User: A tryptophan ends the chain of my target, an SCP domain-containing protein from Paeniclostridium sordellii. How does my nanobody meet it?

Target: MSGLSQETFNALNAFRQANGVAPLAYSSSEQSRANAQAEYNARTKTFGHDFDQISLGSGVADAQAYINQWANSEGHKNSMLDEMNTRGAVSVYKDSEGNYFVVASFGYDW

Starting nanobody: QVQLVETGGGLVQTGGSLRLSCKASGRTSDINASGWFRQAPGKERDFVAKILQRSGKTTYADSVKGRFTISRDNASNMVYLLMNNLKPEDTAVYYCAAQVITVLSTGVVEPYDYWGQGTQVTVSS

Predicted starting complex, target first:
């Protein structure tokens, strides 16, 4: 996991806690899902996602900027603040052109 | 530390109704979600319903949607499962559960599940 991926996961949890939602437990299986999707997005130059994920593209290496960008979209904001989710991870993949492909992946225990 | 005690189980005829109660005690302020699970003999414990503590949003297993209702009373630390139109396949031991999300002193986030001892529901034909 890159330092930016960890920073973005921490920023996601800070955003949840600031909005009264419990932080996510880190999940290695969600990390694997997020990594696969971010790499796919970078290879195909897309910004899609699998189930229980959100994604974005950015020109900057800035964890808080990623959270802010998601927070400006109602659907993405709702995904970040969903109380049902209890586990997660974030992947930030940088391509050879300096573009960042970011995916947050979510799971729940019950 | 959360303790859960279920009551309200019993014998009921097909088509009947029953309300289960779960009393939570201890550090109940840390609860993220409360729920009900059930286990028939020789089978795995199955999810029935949950209610999120902050929003009150509910989720049900497909097999009980429209028949069962989960609710809570924050003042009494009670969670209820109202079971209507009961069927023989609803026969099981019903367990109350509480999901607690803890942030350890290290900063690590850990979910923990607490369980009651269970209450028997038997639905006769």
């Amino acid at each position: 996991m890159s330092g930016l991926s960890q920073e973005t996961f921490n920023a996601l949890n800070a955003f949840r806690q600031a909005n009264g939602v419990a932080p996510l437990a880190y999940s290695s299986s969600e990390q694997s899902r997020a990594n696969a999707q971010a790499e796919y997005n970078a290879r195909t130059k897309t910004f899609g996602h699998d189930f229980d994920q959100i994604s974005l593209g950015s020109g900057v290496a800035d964890a808080q900027a990623y959270i802010n960008q998601w927070a400006n979209s109602e659907g993405h904001k709702n995904s970040m603040l969903d109380e049902m989710n209890t586990r997660g991870a974030v992947s930030v993949y940088k391509d050879s052109e300096g573009n960042y492909f970011v995916v947050a992946s979510f799971g729940y225990d019950w | 530390q959360v303790q859960l005690v279920e009551t309200g189980g019993g014998l009921v005829q097909t088509g009947g109704s029953l309300r289960l109660s779960c009393k939570a005690s201890g550090r109940t302020s840390d609860i993220n979600a409360s729920g009900w699970f059930r286990q028939a003999p020789g089978k795995e414990r199955d999810f029935v319903a949950k209610i999120l503590q902050r929003s009150g949003k509910t989720t049900y297993a497909d097999s009980v949607k429209g028949r069962f209702t989960i609710s809570r009373d924050n003042a009494s630390n009670m969670v209820y499962l109202l079971m209507n139109n009961l069927k023989p396949e609803d026969t099981a031991v019903y367990y109350c559960a509480a999901q607690v999300i803890t942030v350890l002193s290290t900063g690590v986030v850990e979910p923990y599940d607490y369980w009651g001892q269970g209450t028997q529901v038997t639905v006769s034909s």

Advisor: The nanobody's Ala33, Phe37, Lys50, Ala97, Gln99 and Asp113 surround that residue, Trp110. CDR2 also meets target Glu83 and Met84, and CDR3 runs along target Ala22 to Ala25. Numbering is sequential along each chain, and all structures and binding effects are computed, not measured. Each trial alters the parent, the best nanobody so far.

User: What about leucine in place of Ala33 and valine in place of Asp113?

Advisor: The pair is predicted to weaken binding greatly, with no reliable pose. Both originals touch target Trp110. Leucine may crowd the ring, and valine cannot supply aspartate's hydrogen bond.

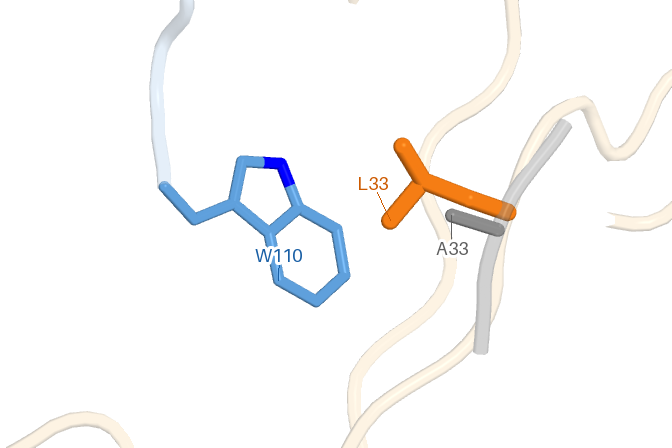
Leucine in place of Ala33 near target Trp110, with the old side chain gray, the new orange and the target blue. The close-ups each come from a single predicted structure, whose polar contacts are dashed; the discussion ignores those that don't recur across predictions.

User: Asparagine in place of Ser55 and valine in place of Ala98?

Advisor: Expect a much weaker binder, with no dependable placement. Ser55 hydrogen-bonds to target Glu83 through backbone and side chain, a geometry asparagine may not match. Ala98 only grazes target Trp110.

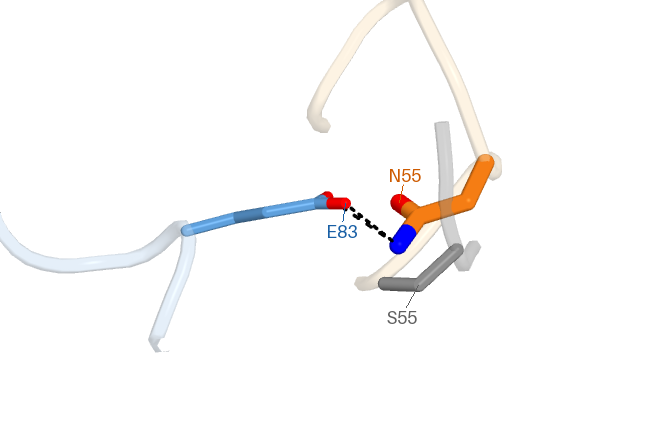
Asparagine in place of Ser55, near target Glu83.

User: Tyrosine in place of Ser55 and methionine in place of Gln99?

Advisor: Binding is predicted to weaken sharply, and no clear pose emerges. Tyrosine may be too bulky beside target Glu83, while methionine removes a polar amide next to target Trp110.

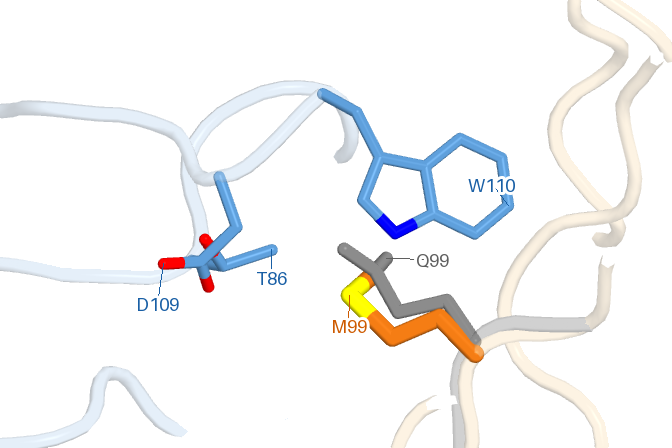
Methionine in place of Gln99, overlaid on the parent's pose near target Asp109 and Trp110.

User: Valine in place of Arg54 and serine in place of Ala97?

Advisor: This is expected to be a far weaker binder, its position uncertain. Valine cannot reproduce Arg54's hydrogen bonds to the target backbone at Asn19 and Gly20, and serine adds polarity against target Trp110.

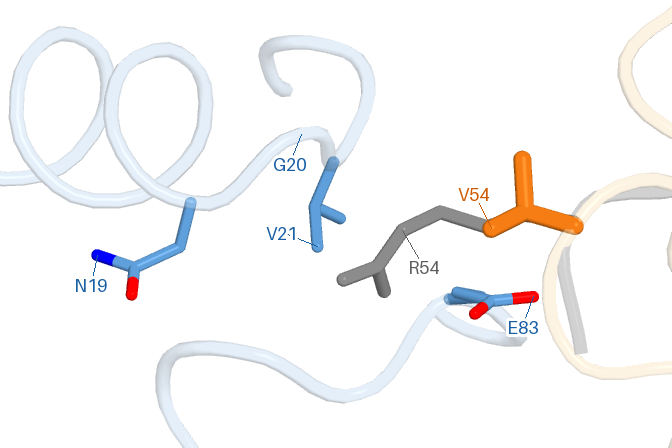
Valine in place of Arg54, overlaid on the parent's pose near target Asn19 and Gly20.

User: Glutamine in place of Arg54 and asparagine in place of Gln99?

Advisor: These are predicted to weaken binding severely, leaving no trustworthy pose. Both stay polar but are shorter, perhaps falling short of target Gly20 and Trp110 respectively.

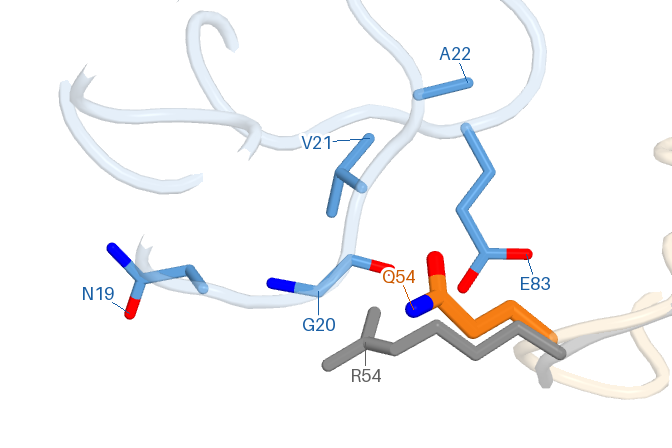
Glutamine in place of Arg54, overlaid on the parent's pose near target Asn19 and Gly20.

User: Methionine in place of Ser34 and arginine in place of Lys57?

Advisor: They are predicted to strengthen binding, and this becomes the parent. Lys57 has no consistent contact, whereas arginine forms a salt bridge with target Asp82 and rests against target Met84, plausibly through its longer reach. Methionine, like serine, only brushes target Trp110.

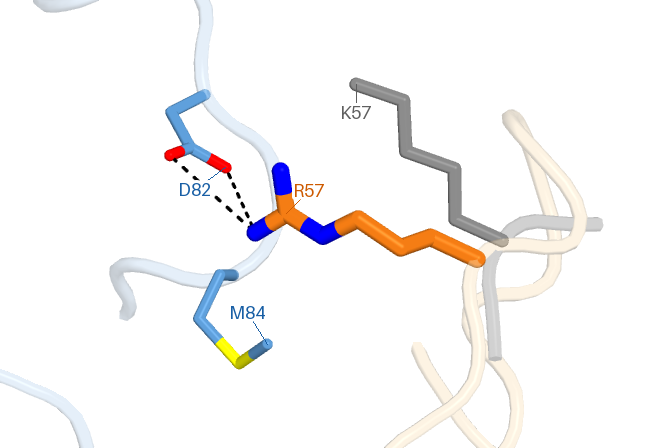
Arginine in place of Lys57, near target Asp82 and Met84.

User: Valine in place of both Ala33 and Lys50, and asparagine in place of both Gln53 and Arg54?

Advisor: A much weaker binder is expected, with no credible pose. Lys50 lies against target Met84 and Trp110 and hydrogen-bonds to the latter's backbone, which valine's side chain cannot do. Arginine's reach goes too, so the cause is unresolved.

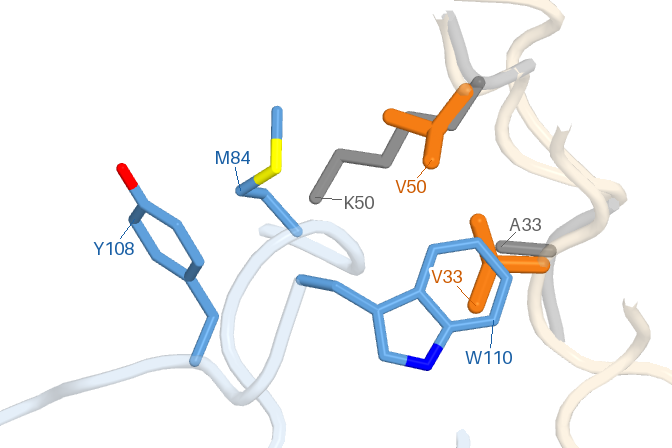
Valine in place of Lys50 and Ala33, overlaid on the parent's pose near target Met84 and Trp110.

User: Aspartate in place of Ser55 and leucine in place of Gly56?

Advisor: The prediction is greatly weakened binding and no settled pose. Aspartate may repel target Glu83, serine's hydrogen-bond partner, and losing glycine may strain the loop.

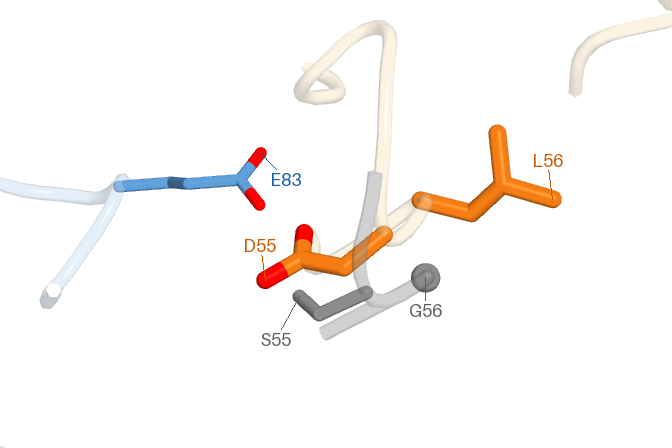
Aspartate in place of Ser55 and leucine in place of Gly56, near target Glu83.

User: Histidine in place of Asn32 and threonine in place of Val108?

Advisor: This is expected to be a stronger binder, and both substitutions carry forward. Histidine keeps asparagine's hydrogen bond to the target's Glu83 backbone and adds packing against target Glu83 and Thr86. The nanobody's Gln99 gains a hydrogen bond to target Asp109, while position 108 still makes no lasting contact.

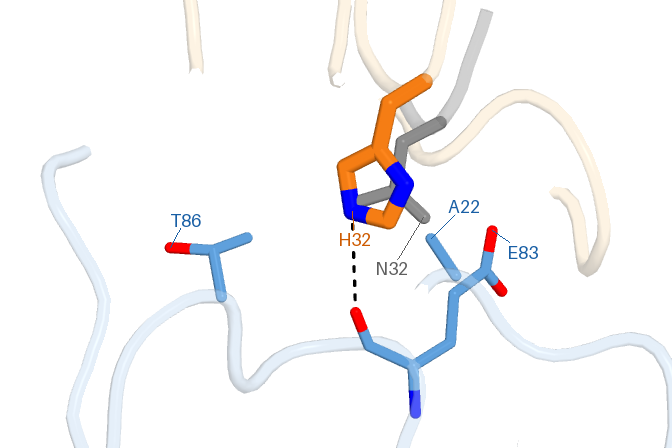
Histidine in place of Asn32, near target Glu83 and Thr86.

User: Lysine in place of both Met34 and Ser55, proline in place of Gln99 and valine in place of Asp113?

Advisor: Together they are predicted to weaken binding heavily, without a reliable pose. The side chains that hydrogen-bond to target Glu83, Asp109 and Trp110 are replaced at once, and proline may distort CDR3.

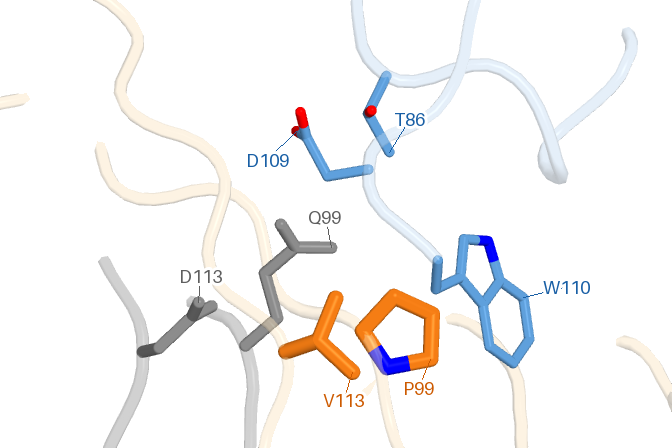
Proline in place of Gln99 and valine in place of Asp113, near target Asp109 and Trp110.

User: Glutamate in place of Leu52, tyrosine in place of Gln99, tryptophan in place of Ile101 and serine in place of Asp113?

Advisor: Expect a far weaker binder, with its placement unresolved. Leu52 sits against target Glu83 and Met84, where negative charge seems unsuitable. The aromatics may crowd target Trp110, Ala22 and Thr86.

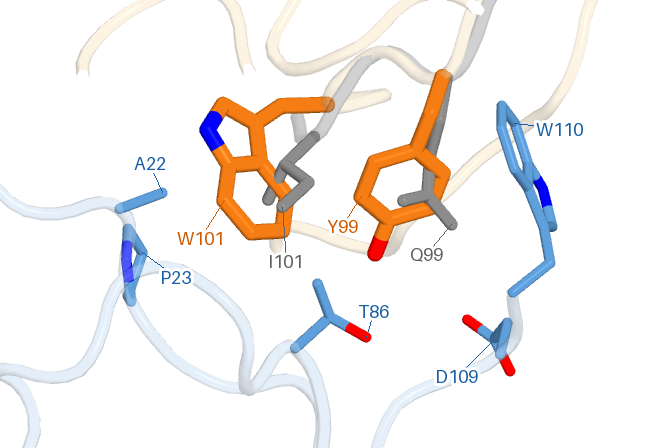
Tyrosine in place of Gln99 and tryptophan in place of Ile101, overlaid on the parent's pose near target Thr86 and Trp110.

User: Aspartate in place of His32 and valine in place of Pro111?

Advisor: Binding is predicted to weaken drastically, with no convincing pose. Aspartate puts negative charge where histidine meets target Glu83, and valine replaces proline's ring against target Ala25.

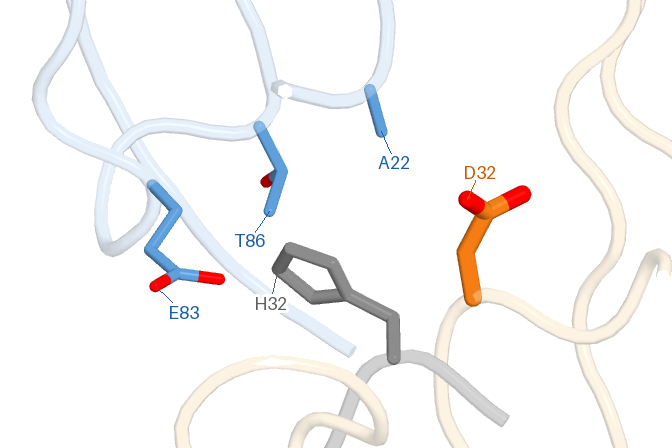
Aspartate in place of His32, near target Glu83 and Thr86.

User: Threonine in place of Val103, aspartate in place of Leu104, and valine in place of both Pro111 and Tyr112?

Advisor: This set is predicted to strengthen binding and becomes the parent. Position 111 shifts from target Ala25 to target Arg87, so the previous trial's aspartate looks the likelier problem there. However, position 103 loosens from target Pro23, Gln99 loses its bond to target Asp109, and positions 104 and 112 have no steady contact. The contacts don't fully explain the gain.

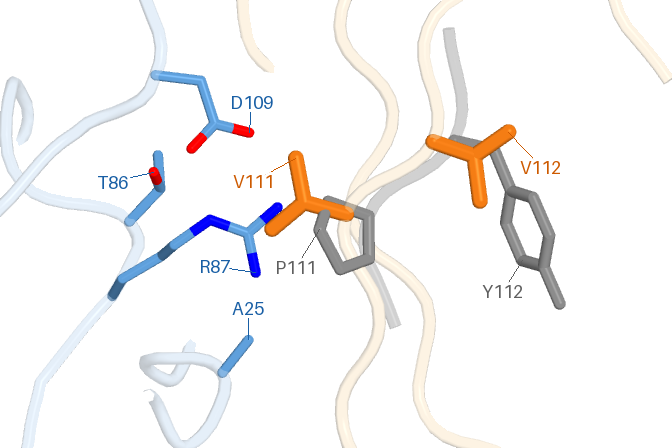
Valine in place of Pro111 and Tyr112, near target Ala25 and Arg87.

User: Lysine in place of Arg57 and tyrosine in place of Ala97?

Advisor: The result is expected to be a much weaker binder. Lysine loses the salt bridge to target Asp82 and hardly reaches target Met84. Tyrosine still meets target Trp110, but Gln99's packing and Asp113's hydrogen bond there vanish, suggesting crowding.

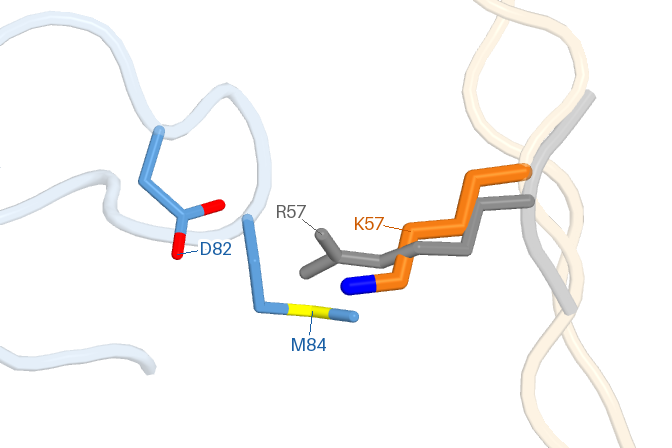
Lysine in place of Arg57, near target Asp82 and Met84.

User: Lysine in place of Leu52, asparagine in place of Arg54, valine in place of Thr59 and glutamine in place of Val111?

Advisor: These are predicted to weaken binding greatly. Lysine hydrogen-bonds to the target's Glu83 backbone, glutamine to target Thr86 and Asp109, and valine touches target Met84. But position 52 leaves Met84, position 54 loses its contacts, and His32 and Ser55 lose bonds to Glu83, which apparently outweighs the additions.

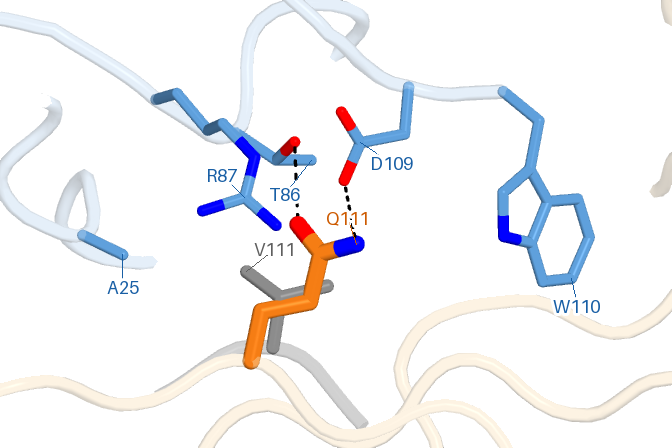
Glutamine in place of Val111, near target Thr86, Arg87 and Asp109.

User: Tyrosine in place of Thr59 and isoleucine in place of Ala97?

Advisor: Predicted binding is essentially unchanged, so the parent stays. Tyrosine lies against target Met84, which threonine only skims, and isoleucine meets target Trp110 as alanine does. Position 97 seems to tolerate moderate growth.

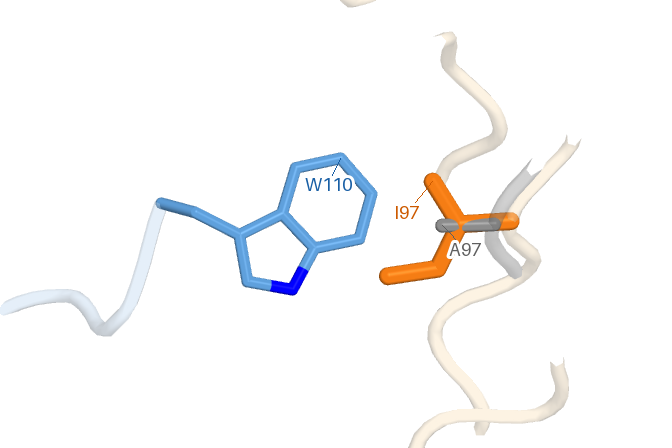
Isoleucine in place of Ala97, near target Trp110.

User: Leucine in place of Thr103 and glutamine in place of Val111?

Advisor: This is expected to be a weaker binder. Leucine loses threonine's faint contact with target Pro23. Glutamine trades packing on target Arg87 for hydrogen bonds to target Thr86 and Asp109, which may not repay the cost of shedding water.

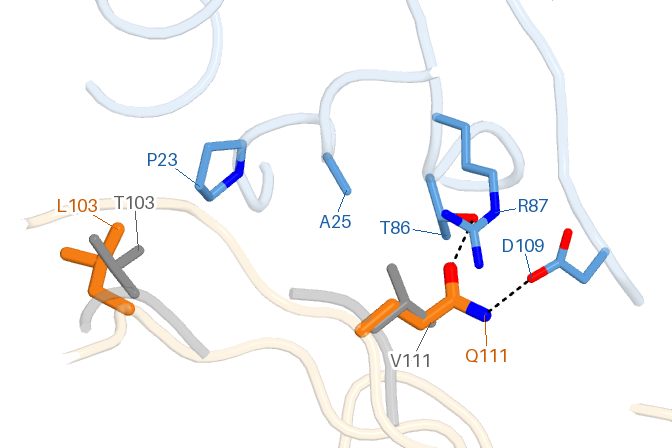
Glutamine in place of Val111 and leucine in place of Thr103, near target Pro23, Thr86 and Asp109.

User: Methionine in place of His32, phenylalanine in place of Lys50, tyrosine in place of Arg54 and tryptophan in place of Val111?

Advisor: They are predicted to weaken binding severely, with no dependable pose. The original side chains hydrogen-bond to the target backbone at Glu83, Trp110 and Gly20, and tryptophan may be too large beside target Arg87.

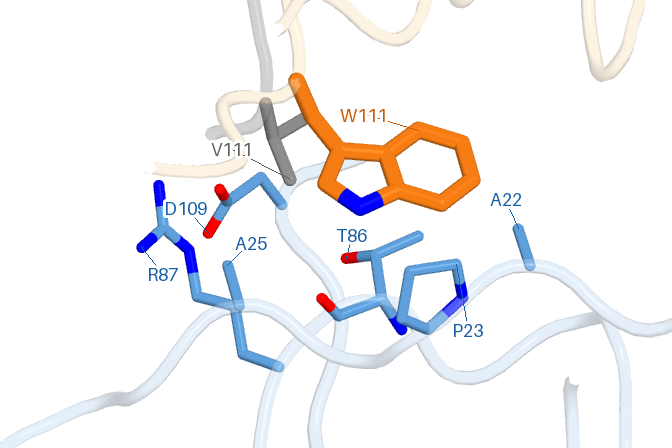
Tryptophan in place of Val111, near target Ala25 and Arg87.

User: Which design is best overall?

Advisor: The last parent, expected to be a far stronger binder than the start, with a confidently modelled interface. It carries His32, Met34, Arg57, Thr103, Asp104, Thr108, Val111 and Val112.

Final nanobody: QVQLVETGGGLVQTGGSLRLSCKASGRTSDIHAMGWFRQAPGKERDFVAKILQRSGRTTYADSVKGRFTISRDNASNMVYLLMNNLKPEDTAVYYCAAQVITTDSTGTVEVVDYWGQGTQVTVSS

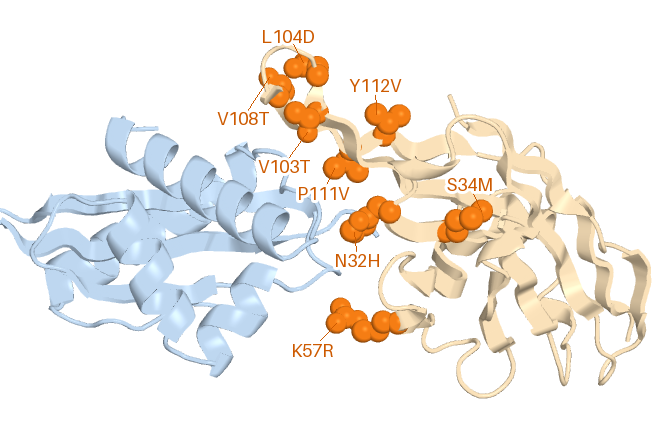
The final complex, target pale blue and nanobody pale orange, with side chains that differ from the start as orange spheres.

User: What does this target want from a binder?

Advisor: The predictions favor enclosing target Trp110 with aromatic Phe37 and Phe47, an aliphatic residue at 97, Gln99, and hydrogen bonds from Lys50 and Asp113. Around target Asp82, Glu83 and Met84, they favor His32, hydrophobic Leu52, small polar Ser55, and long arginines at 54 and 57, with Arg54 also reaching the target's Gly20 backbone. Aliphatic Ile101, Val109 and Val111 cover target Ala22 to Ala25, Thr86 and Arg87.

Since every trial combines substitutions, individual roles remain inferences. The predictions argue against negative charge beside target Glu83, shortening either arginine, crowding target Trp110 with added aromatics, and trading existing packing for new hydrogen bonds.